# Mutating an antibody Fv against an aminoacyl-tRNA synthetase anticodon-binding domain

The target is an aminoacyl-tRNA synthetase class I anticodon-binding domain-containing protein from an Acidobacteriota bacterium, possibly just one domain of it.

Target sequence: MFEKTVDLIRQRFFTLKDFSGQGRAYFSDDFDYDETAVKKNLHKEPRLREFLPALADRLEAVEPWTAEASEAALRAYAEEANVKAGLLINAARTMLTGQYVGPSMFEVFEVMGRDRSVNRLRSGVPWADTA

The site is mostly helical, rich in charged side chains and bordered by an acidic loop.

Starting Fv: VH: DVQLQESGPSLVKPSQTLSLTCSVTGDSSLVIYWSWIRKFPGNRLEYMGYVRRRGKTKYNPSLKSRISITRDTSKNQYYLDLNSVTTEDTATYYCANSHLDYWGQGTLVTVSA VL: DIVLTQSPATLSVTPGNSVSLSCRASQSVYTRLHWYQQKSHESPRLLIKYATKRQSGIPSRFRGRGRGTRFRLSINSVETEDFGMYFCQQSSSFPFTFGGGTKLEIK

In silico complex, binder last:
């Protein structure tokens, strides 16, 4: 399982043209946040300051940690909060990767692991604002 | 499971630069940035700024022309420099992790002639 | 900057009684409001994160409530180890800011 996960990560990032830039978040907690992604996916909905920590709480309780289980938890929270799942998916992508686009968010959750995913959803860096 | 400890001089003269070191031990694998916070006499806390591992910083605008936060990742150390200090900079200085759930013990710095 | 106003400044209580501490924000911080305890000669200790989430190792007698601009920290049946300073802190907008504190002292 672990070896297959590492191989899948390497295969996916090996096919990206800007692997060192767009792929950095998968190997380091010190990655850049794209300003357009932050504006469109985070700052345009101020309530994400509340939604993302709440999503992190639900994800923290997920066992086993799989793409399917994280998807179920995110969609259940979206229904509970009466928001579109896409809002949370796009916000989580930017919180975890700094990017506007990327692989399926639930595959991203799986390869990053629960602790790192939850930690990034709670990050203050995007709210420190580059205005 | 991370430990932080501040070190540096306890007395600094006005107009000098206050320089402190935060030494980090334990498991810091999930820490995104390192913060400096100070507590003035009278219990007022001020968030001073942070530094990320690759050196990107964010500073409280009240301090931006005087503050510099840097790091040496090979030593797992993070540094605070505060220029042109006055007696109003007398405070206990703390470093902390990203979520402010791990703090150093704090170091009192007195600015006095 | 977002100003956090804590009240009362000092709260005198006999152990066993319950208290409620107030934190008011000058503008909405949503739920990004956190509570710390600081005892004499110690560093701050995070008690409650995101208005209501009690941290590991924090006794259940501590309870946080609120959202937006008004927040409270309740301590049911205060114990002698609870005396000290309590601060609220917001992480909704930079610079992150702290309240002025409430001193909880023995009556």
């Amino acid at each position: 399982m672990f070896e297959k996960t590492v191989d899948l990560i390497r295969q996916r990032f090996f096919t990206l043209k800007d692997f060192s830039g767009q792929g950095r978040a998968y190997f380091s907690d010190d990655f850049d946040y794209d300003e357009t992604a932050v504006k469109k996916n985070l700052h345009k909905e101020p309530r994400l300051r509340e939604f993302l920590p709440a999503l992190a709480d639900r994800l923290e309780a997920v066992e086993p940690w799989t793409a399917e289980a994280s998807e179920a938890a995110l969609r259940a929270y979206a229904e509970e909060a009466n928001v579109k799942a896409g809002l949370l998916i796009n916000a989580a992508r930017t919180m975890l990767t700094g990017q506007y686009v990327g692989p399926s968010m639930f595959e991203v959750f799986e390869v990053m692991g629960r602790d790192r995913s939850v930690n990034r959803l709670r990050s203050g860096v995007p709210w420190a604002d580059t205005a | 499971d991370v430990q932080l400890q501040e070190s540096g001089p306890s007395l600094v003269k006005p107009s000098q630069t206050l320089s402190l070191t935060c030494s980090v031990t334990g498991d810091s694998s999930l820490v995104i940035y390192w913060s400096w916070i100070r507590k003035f006499p009278g219990n007022r806390l001020e968030y001073m700024g942070y530094v990320r591992r690759r050196g990107k910083t964010k500073y409280n605008p009240s301090l931006k022309s005087r503050i510099s936060i840097t790091r040496d990742t090979s030593k797992n150390q993070y540094y605070l420099d505060l220029n042109s200090v006055t007696t109003e900079d007398t405070a206990t200085y703390y470093c902390a992790n990203s979520h402010l759930d791990y703090w150093g013990q704090g170091t009192l710095v007195t600015v006095s002639a | 900057d977002i100003v956090l106003t804590q009240s009362p400044a000092t709260l005198s209580v006999t152990p066993g009684n319950s208290v409620s501490l107030s934190c008011r924000a000058s503008q909405s911080v949503y739920t990004r409001l956190h509570w710390y305890q600081q005892k004499s000669h110690e560093s701050p200790r995070l008690l409650i994160k995101y208005a209501t989430k009690r941290q590991s190792g924090i006794p259940s007698r501590f309870r946080g409530r609120g959202r937006g601009t008004r927040f409270r920290l309740s301590i049911n049946s205060v114990e002698t180890e609870d005396f000290g300073m309590y601060f609220c802190q917001q992480s909704s907008s930079f610079p992150f800011t702290f309240g002025g504190g409430t001193k909880l002292e023995i009556k």

On the target, that loop carries Asp29, Asp30 and Asp32. One helical stretch runs from Pro46 to Glu60, and another largely helical region presents Arg116, Arg122, Gly124, Val125 and Ala128.

Numbering is sequential along each chain. Binder residues are always marked heavy or light, and unmarked residues belong to the target. All structures and binding outcomes here are computational estimates, and none has been measured.

## Heavy R53Y

Heavy Arg53 rests against Asp30 in the starting design, our first lead. Swapping it for tyrosine leaves the predicted hold on the target far looser. The mutant has no reliable pose, but losing a positive charge beside an acidic loop is a plausible cause.

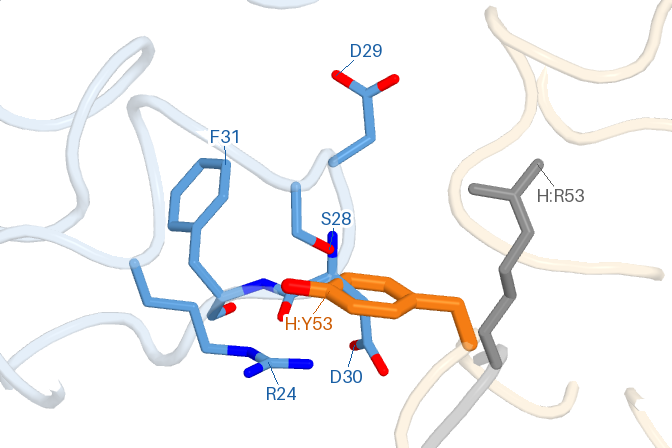
Heavy R53Y overlaid on the earlier pose near Asp29, Asp30 and Phe31, with the old side chain gray, the new one orange and target residues blue. Dashes in these pictures mark polar contacts in a single prediction; only those that persist from model to model count as bonds in the text.

## Light Y30W, Y50W, K53L and S92T

Light Tyr30 lies against Pro46, Arg47 and Arg49, and light Tyr50 against Pro53 and Arg122. Light Lys53 forms salt bridges with Asp57 and Glu60, while light Ser92 hydrogen-bonds to Arg49.

So here's the deal: this mutant is predicted to bind far worse, and the current lead stays. Its placement is uncertain. Leucine cannot make the lysine's salt bridges, though any of the mutations could contribute.

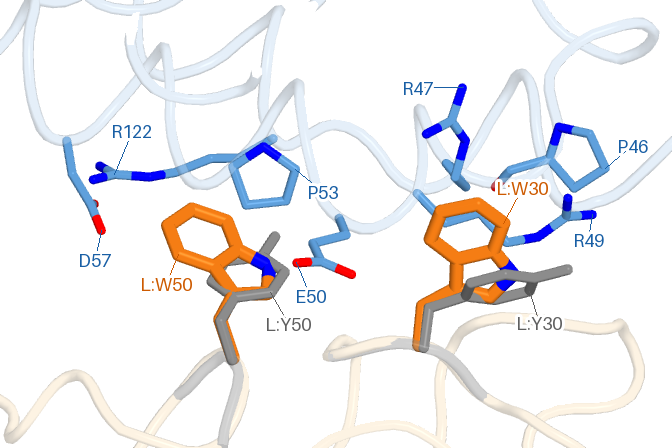
Light Y30W and Y50W overlaid on the earlier pose, with Pro46, Arg49, Pro53 and Arg122.

## Heavy Y33W and Y50F, light Y50W

Heavy Tyr33 contacts Val125, and heavy Tyr50 contacts Ala128. Light Tyr50 sits against Pro53 and Arg122, hydrogen-bonding to the latter's backbone. This mutant is expected to gain affinity, and it becomes the current lead.

Heavy Trp33 covers Gly124 as well as Val125, and heavy Phe50 keeps Ala128. Light Trp50 keeps its packing without the hydrogen bond. Elsewhere, light Arg32 reaches Trp127, and heavy Lys58 stops packing against Ala128. Better coverage of nonpolar surface may explain the gain, but no single mutation can be credited.

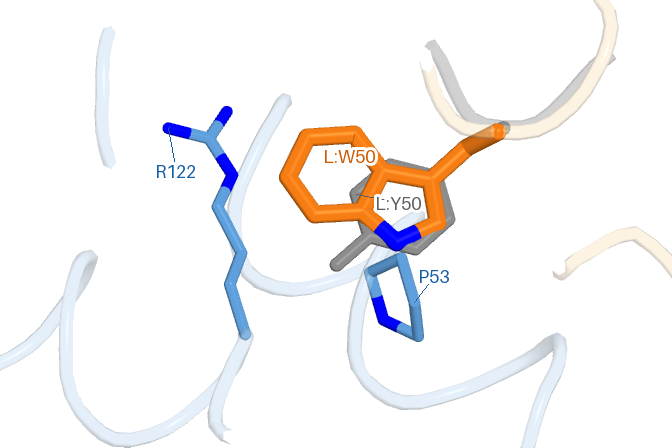
Light Y50W beside Pro53 and Arg122.

## Heavy I32L, light Y30F and S92K

Heavy Ile32 only grazes the target around Ser123. Light Tyr30 covers Pro46, Arg47 and Arg49, and light Ser92 hydrogen-bonds to Arg49. In the model, the combination appears to impair binding severely.

No dependable pose emerges. My guess is repulsion between the new lysine and Arg49, although the lost tyrosine hydroxyl could also matter.

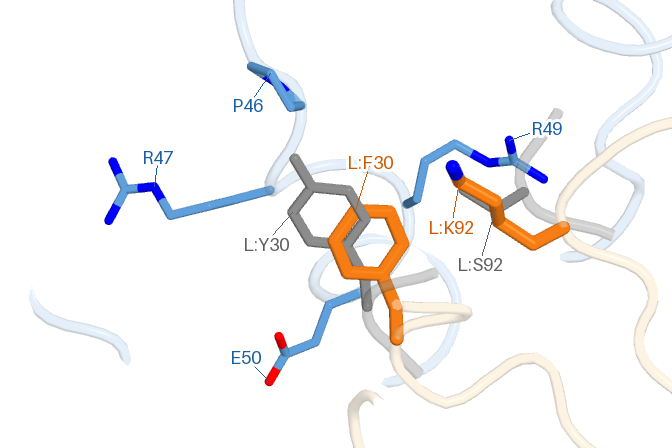
Light Y30F and S92K near Pro46, Arg47, Arg49 and Glu50.

## Heavy L30V, light Y30F, R32Y and F94L

Heavy Leu30 leans on Arg116, light Tyr30 on the Pro46 patch and light Phe94 on Ala128. Light Arg32 touches Arg49 and Trp127 and hydrogen-bonds to the Ser123 backbone. After these mutations, predicted affinity is much lower.

The new contacts cannot be assigned. Smaller side chains may leave gaps, and tyrosine may not reproduce the arginine's backbone bond.

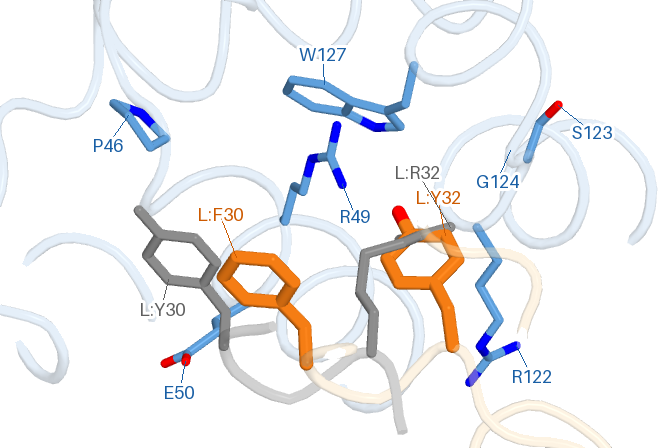
Light R32Y and Y30F with Pro46, Arg49, Ser123 and Trp127.

## Heavy I32Y and R52W, light T31N

Heavy Ile32 makes only glancing contact, and light Thr31 meets Glu50. Heavy Arg52 pairs with Asp30, hydrogen-bonds to the Phe31 backbone and touches Val125. These changes leave the modelled grip far looser than the current lead's.

The mutant cannot be placed reliably. Tryptophan removes a charge that suits the acidic loop, and the added rings may crowd it.

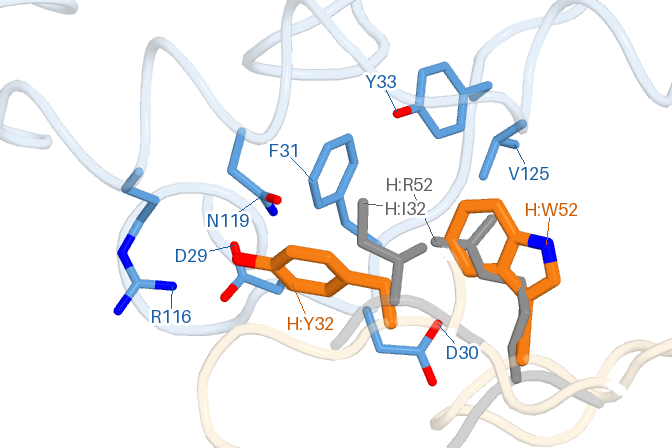
Heavy R52W and I32Y overlaid on the earlier pose near Asp30, Phe31, Asn119 and Val125.

## Heavy S29F and L30F, light K53V and S92D

Heavy Ser29 brushes Asp29 and Arg116, while heavy Leu30 contacts Arg116 and bonds through its backbone to Asn119. Light Lys53 pairs with Asp57 and Glu60, and light Ser92 bonds to Arg49. Here the verdict is much worse predicted binding.

Aspartate near Arg49 sounds attractive, but any benefit may be swamped by the lost salt bridges or the bulky phenylalanines. Without a trustworthy pose, that stays open.

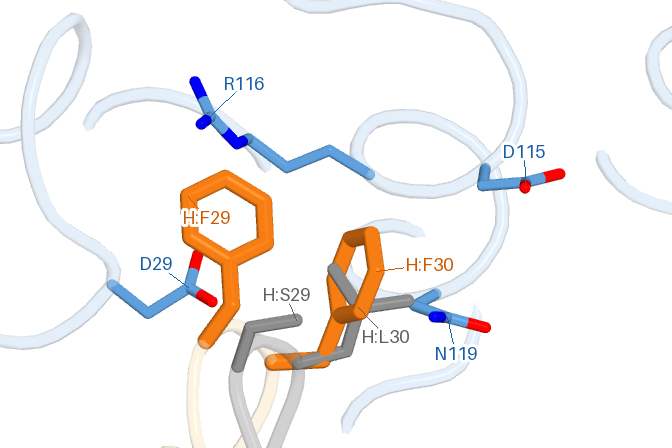
Heavy L30F and S29F beside Asp29, Asp115, Arg116 and Asn119.

## Heavy R54P, light Y30L and S93T

Heavy Arg54 forms a salt bridge with Asp32 and bonds through its backbone to Asp30, despite nearby Arg24. Light Tyr30 covers the Pro46 patch, and light Ser93 skims Arg49, Trp127 and Thr130. This mutant is expected to lose a great deal of affinity.

Its binding geometry is unresolved. Proline is a reasonable suspect, since it removes both the charge and the backbone NH while restricting the loop.

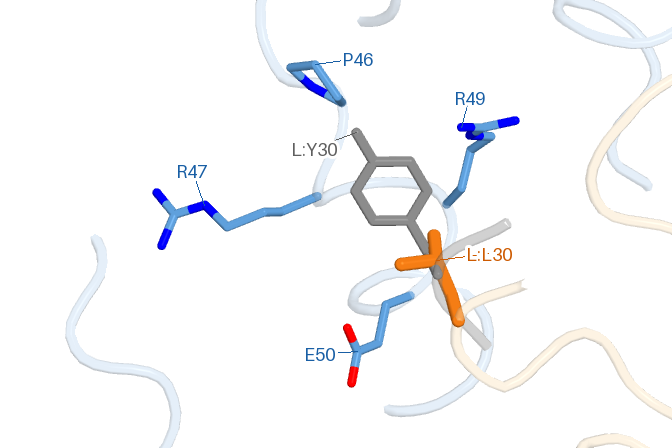
Light Y30L with Pro46, Arg47, Arg49 and Glu50.

## Heavy L30Y and R52L, light W50F and K53R

Heavy Leu30 engages Arg116 and Asn119, and heavy Arg52 engages Asp30, Phe31 and Val125. Light Trp50 lies against Pro53 and Arg122, and light Lys53 pairs with Asp57 and Glu60. The set appears to impair computed binding badly.

Both light replacements keep their contacts, though light Lys49 now sits near the like-charged Arg122. Heavy Tyr30 loses the backbone bond to Asn119, and heavy Leu52 gives up the acidic loop, scarcely reaching Val125. That points toward the heavy mutations without proving it.

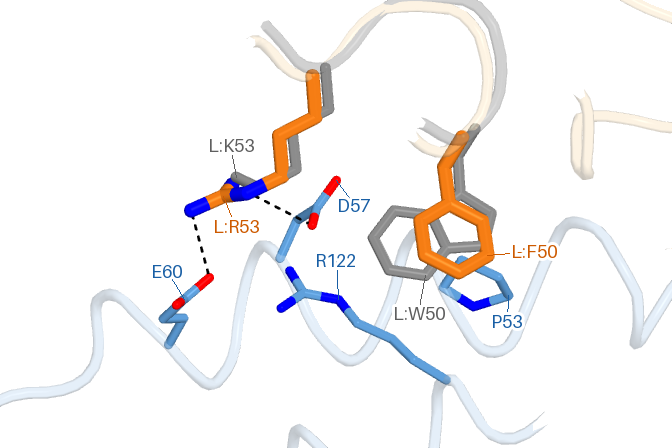
Light K53R and W50F beside Pro53, Asp57, Glu60 and Arg122.

## Heavy W33F, R54S and K58R, light R32T

Heavy Trp33 covers Gly124 and Val125, heavy Arg54 holds Asp30 and Asp32, and heavy Lys58 reaches Asp129 and the Ala128 backbone. Light Arg32 spans Arg49, Ser123 and Trp127. After the swaps, modelled affinity is far lower.

There is no convincing pose to inspect. Serine and threonine are probably too short to replace the arginines, and neither is charged.

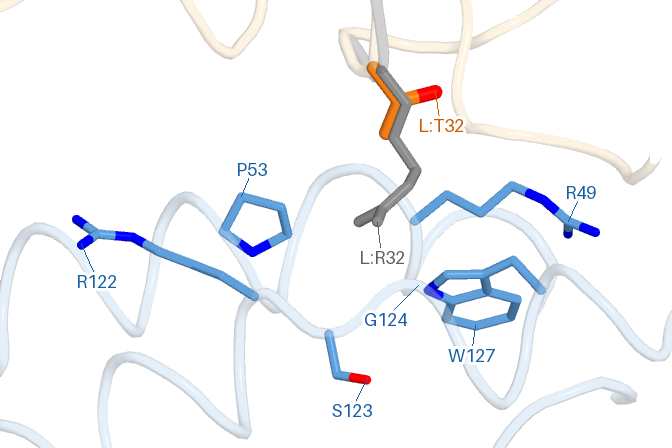
Light R32T overlaid on the earlier pose near Arg49, Arg122, Ser123 and Trp127.

## Heavy R52N and R54W, light Y30I

Heavy Arg52 and heavy Arg54 together grip Asp30, Phe31 and Asp32, while light Tyr30 covers the Pro46 patch. Replacing them leaves the predicted hold much weaker.

The complex is too uncertain to read. Stripping positive charge from opposite the aspartates is a likely cost, perhaps compounded by losing the flat tyrosine ring.

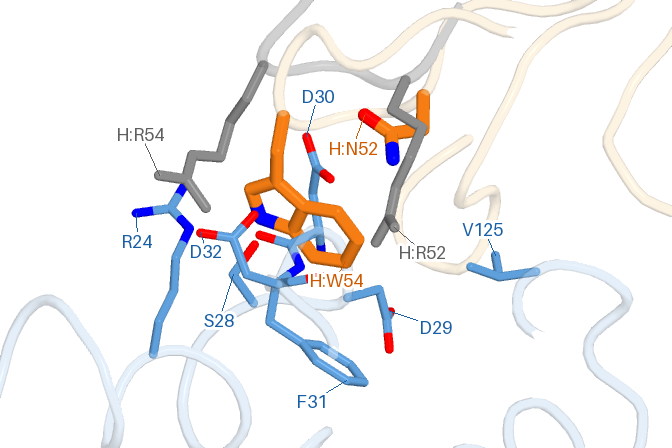
Heavy R54W and R52N overlaid on the earlier pose, with Arg24, Asp30, Phe31 and Asp32.

## Light K53Y

Light Lys53 bridges Asp57 and Glu60 but also sits near the positive Arg122. So here's how tyrosine does: predicted binding is far worse.

Although no pose is reliable, this mutation stands alone, so the loss belongs to it. Attraction to the carboxylates probably outweighs repulsion from Arg122, or the ring simply fits poorly.

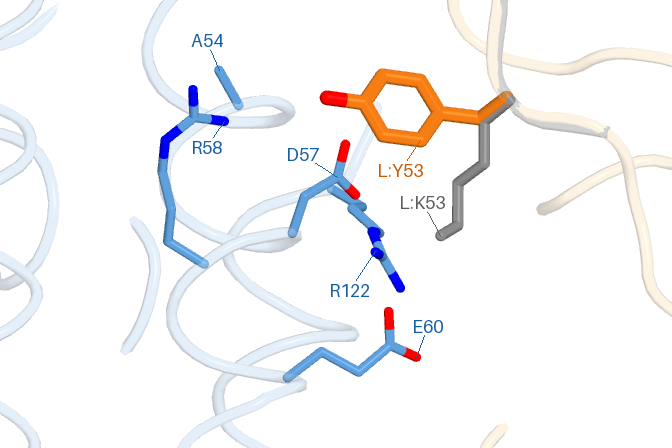
Light K53Y overlaid on the earlier pose near Asp57, Glu60 and Arg122.

## Light F94W

Light Phe94 rests on Ala128. The tryptophan mutant is predicted to gain affinity and takes over as the current lead.

Light Trp94 still contacts Ala128. Elsewhere, heavy Ile32 settles against Ser123, and heavy Lys58 loses its salt bridge to Asp129. Those shifts don't clearly explain the gain, but alanine's small side chain may leave room for a broader ring to bury more surface.

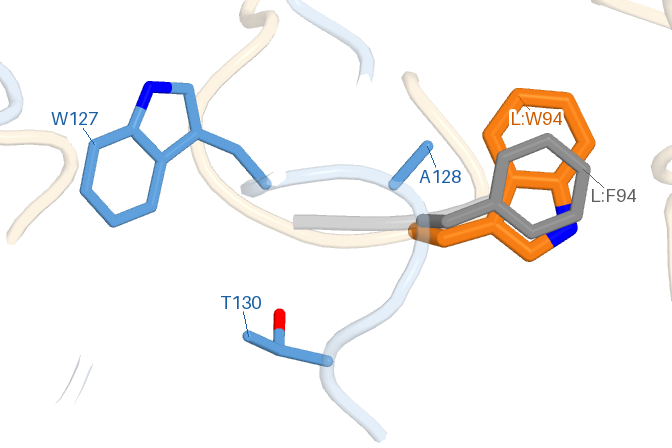
Light F94W beside Trp127, Ala128 and Thr130.

## Light W94H

The newly installed light Trp94, lying against Ala128, becomes histidine. This appears to impair modelled binding sharply, so tryptophan stays.

The mutant has no well-defined placement. Histidine is smaller and more polar than either phenylalanine or tryptophan, suggesting that this spot needs hydrophobic area more than aromaticity alone.

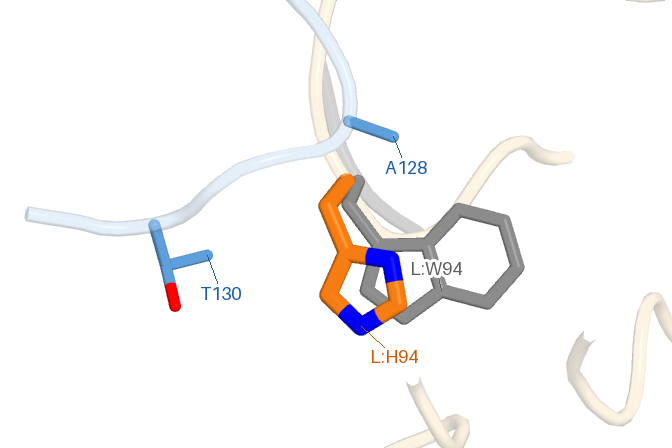
Light W94H with Ala128 and Thr130.

## Heavy R54S, light Y30V and F96L

In the current lead, heavy Arg54 forms salt bridges with Asp30 and Asp32. Light Tyr30 covers the Pro46 patch, and light Phe96 touches Ala128. With all three shortened, expected affinity is much lower.

No credible pose shows why, but lost charge pairing and thinner aromatic packing are both plausible.

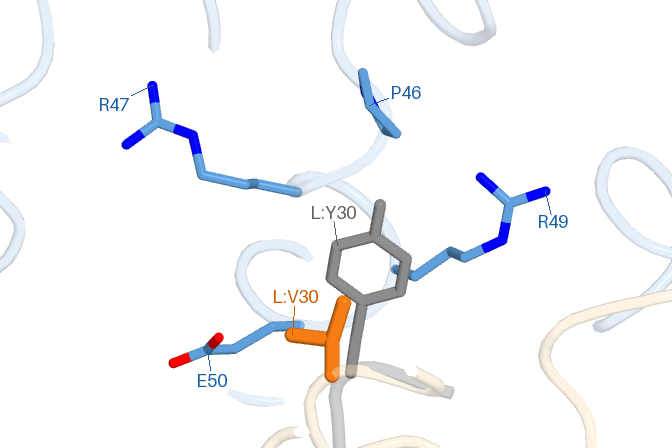
Light Y30V overlaid on the earlier pose near Pro46, Arg47, Arg49 and Glu50.

## Heavy R52G, light S92R and F96W

Heavy Arg52 contacts Val125 and the Phe31 backbone, light Ser92 bonds to Arg49, and light Phe96 meets Ala128. These mutations leave the computed hold far looser.

The new arrangement is unclear. Glycine removes the side chain that reaches Phe31, the incoming arginine may repel Arg49, and tryptophan may be too large here.

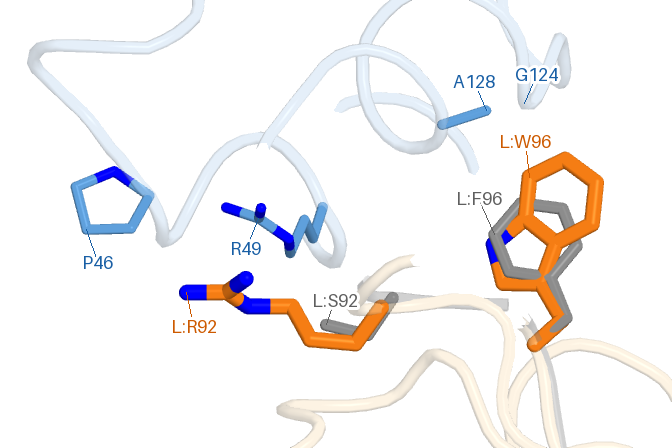
Light S92R and F96W overlaid on the earlier pose, with Pro46, Arg49, Gly124 and Ala128.

## Heavy W33Y and K58T, light W50F and S93F

Heavy Trp33 covers Gly124 and Val125, and heavy Lys58 bonds to the Ala128 backbone. Light Trp50 contacts Pro53 and Arg122, while light Ser93 only brushes Arg49 and Trp127. Here's the deal with this mutant: it is predicted to bind better, and it becomes the current lead.

Light Phe93 now lies against Arg49, and light Phe50 keeps Pro53 and Arg122. Heavy Tyr33 retains Val125, while heavy Thr58 hardly reaches Ala128. Heavy Ile32 shifts from Ser123 to Arg120, and light Arg32 gains a bond to the Arg122 backbone. Against that, light Ser92 keeps only its backbone bond to Arg49, and light Lys49 approaches Arg122.

Aromatic rings pack well along arginine, so light Phe93 is an appealing explanation, but its effect is not isolated.

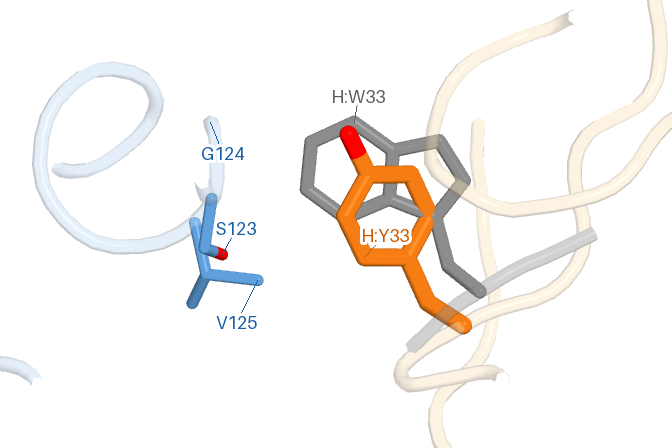
Heavy W33Y beside Ser123, Gly124 and Val125.

## The resulting design and what the target wants

That last mutant is the best overall, with a confidently modelled interface and far better predicted binding than the start. It carries heavy Y50F and K58T plus light Y50F, S93F and F94W. Heavy position 33 is back to tyrosine.

Final Fv: VH: DVQLQESGPSLVKPSQTLSLTCSVTGDSSLVIYWSWIRKFPGNRLEYMGFVRRRGKTTYNPSLKSRISITRDTSKNQYYLDLNSVTTEDTATYYCANSHLDYWGQGTLVTVSA VL: DIVLTQSPATLSVTPGNSVSLSCRASQSVYTRLHWYQQKSHESPRLLIKFATKRQSGIPSRFRGRGRGTRFRLSINSVETEDFGMYFCQQSSFWPFTFGGGTKLEIK

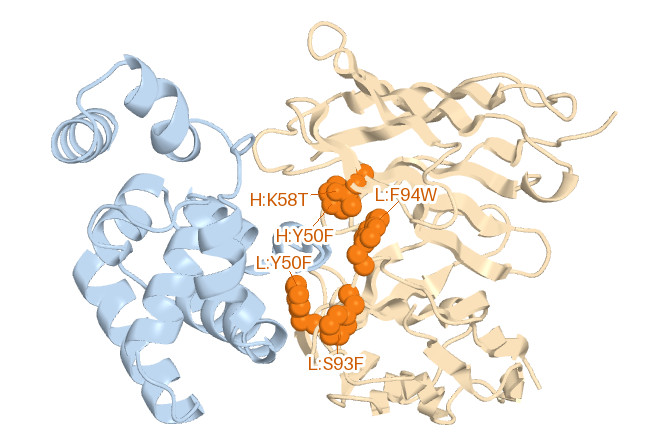
The final complex, with the target pale blue, the binder pale orange and side chains that differ from the start as orange spheres.

The predictions favor positive charge opposite the acidic patches: heavy Arg52, heavy Arg53 and heavy Arg54 at the Asp30 loop, and light Lys53 by Glu60. Single mutations support this at position 53 of each chain, while the other evidence comes from combinations. Light Arg67 also pairs with Glu50, but is untested.

They also favor aromatic rings over the nonpolar surface. The clearest case is light position 94 at Ala128, where tryptophan beats phenylalanine and histidine does poorly. Heavy Tyr33, heavy Phe50 and light Phe96 complete the cover of Gly124, Val125 and Ala128, and light Phe50 meets Pro53 without needing a hydroxyl.

Around Arg49, the favored design combines light Tyr30, light Arg32, a small light Ser92 and light Phe93. Every mutant altering any of the first three has much weaker predicted binding, though always alongside other changes. Going by these models, keep that cluster, avoid neutralizing the side chains that face the Asp30 loop and Glu60, and avoid a small polar ring at light position 94.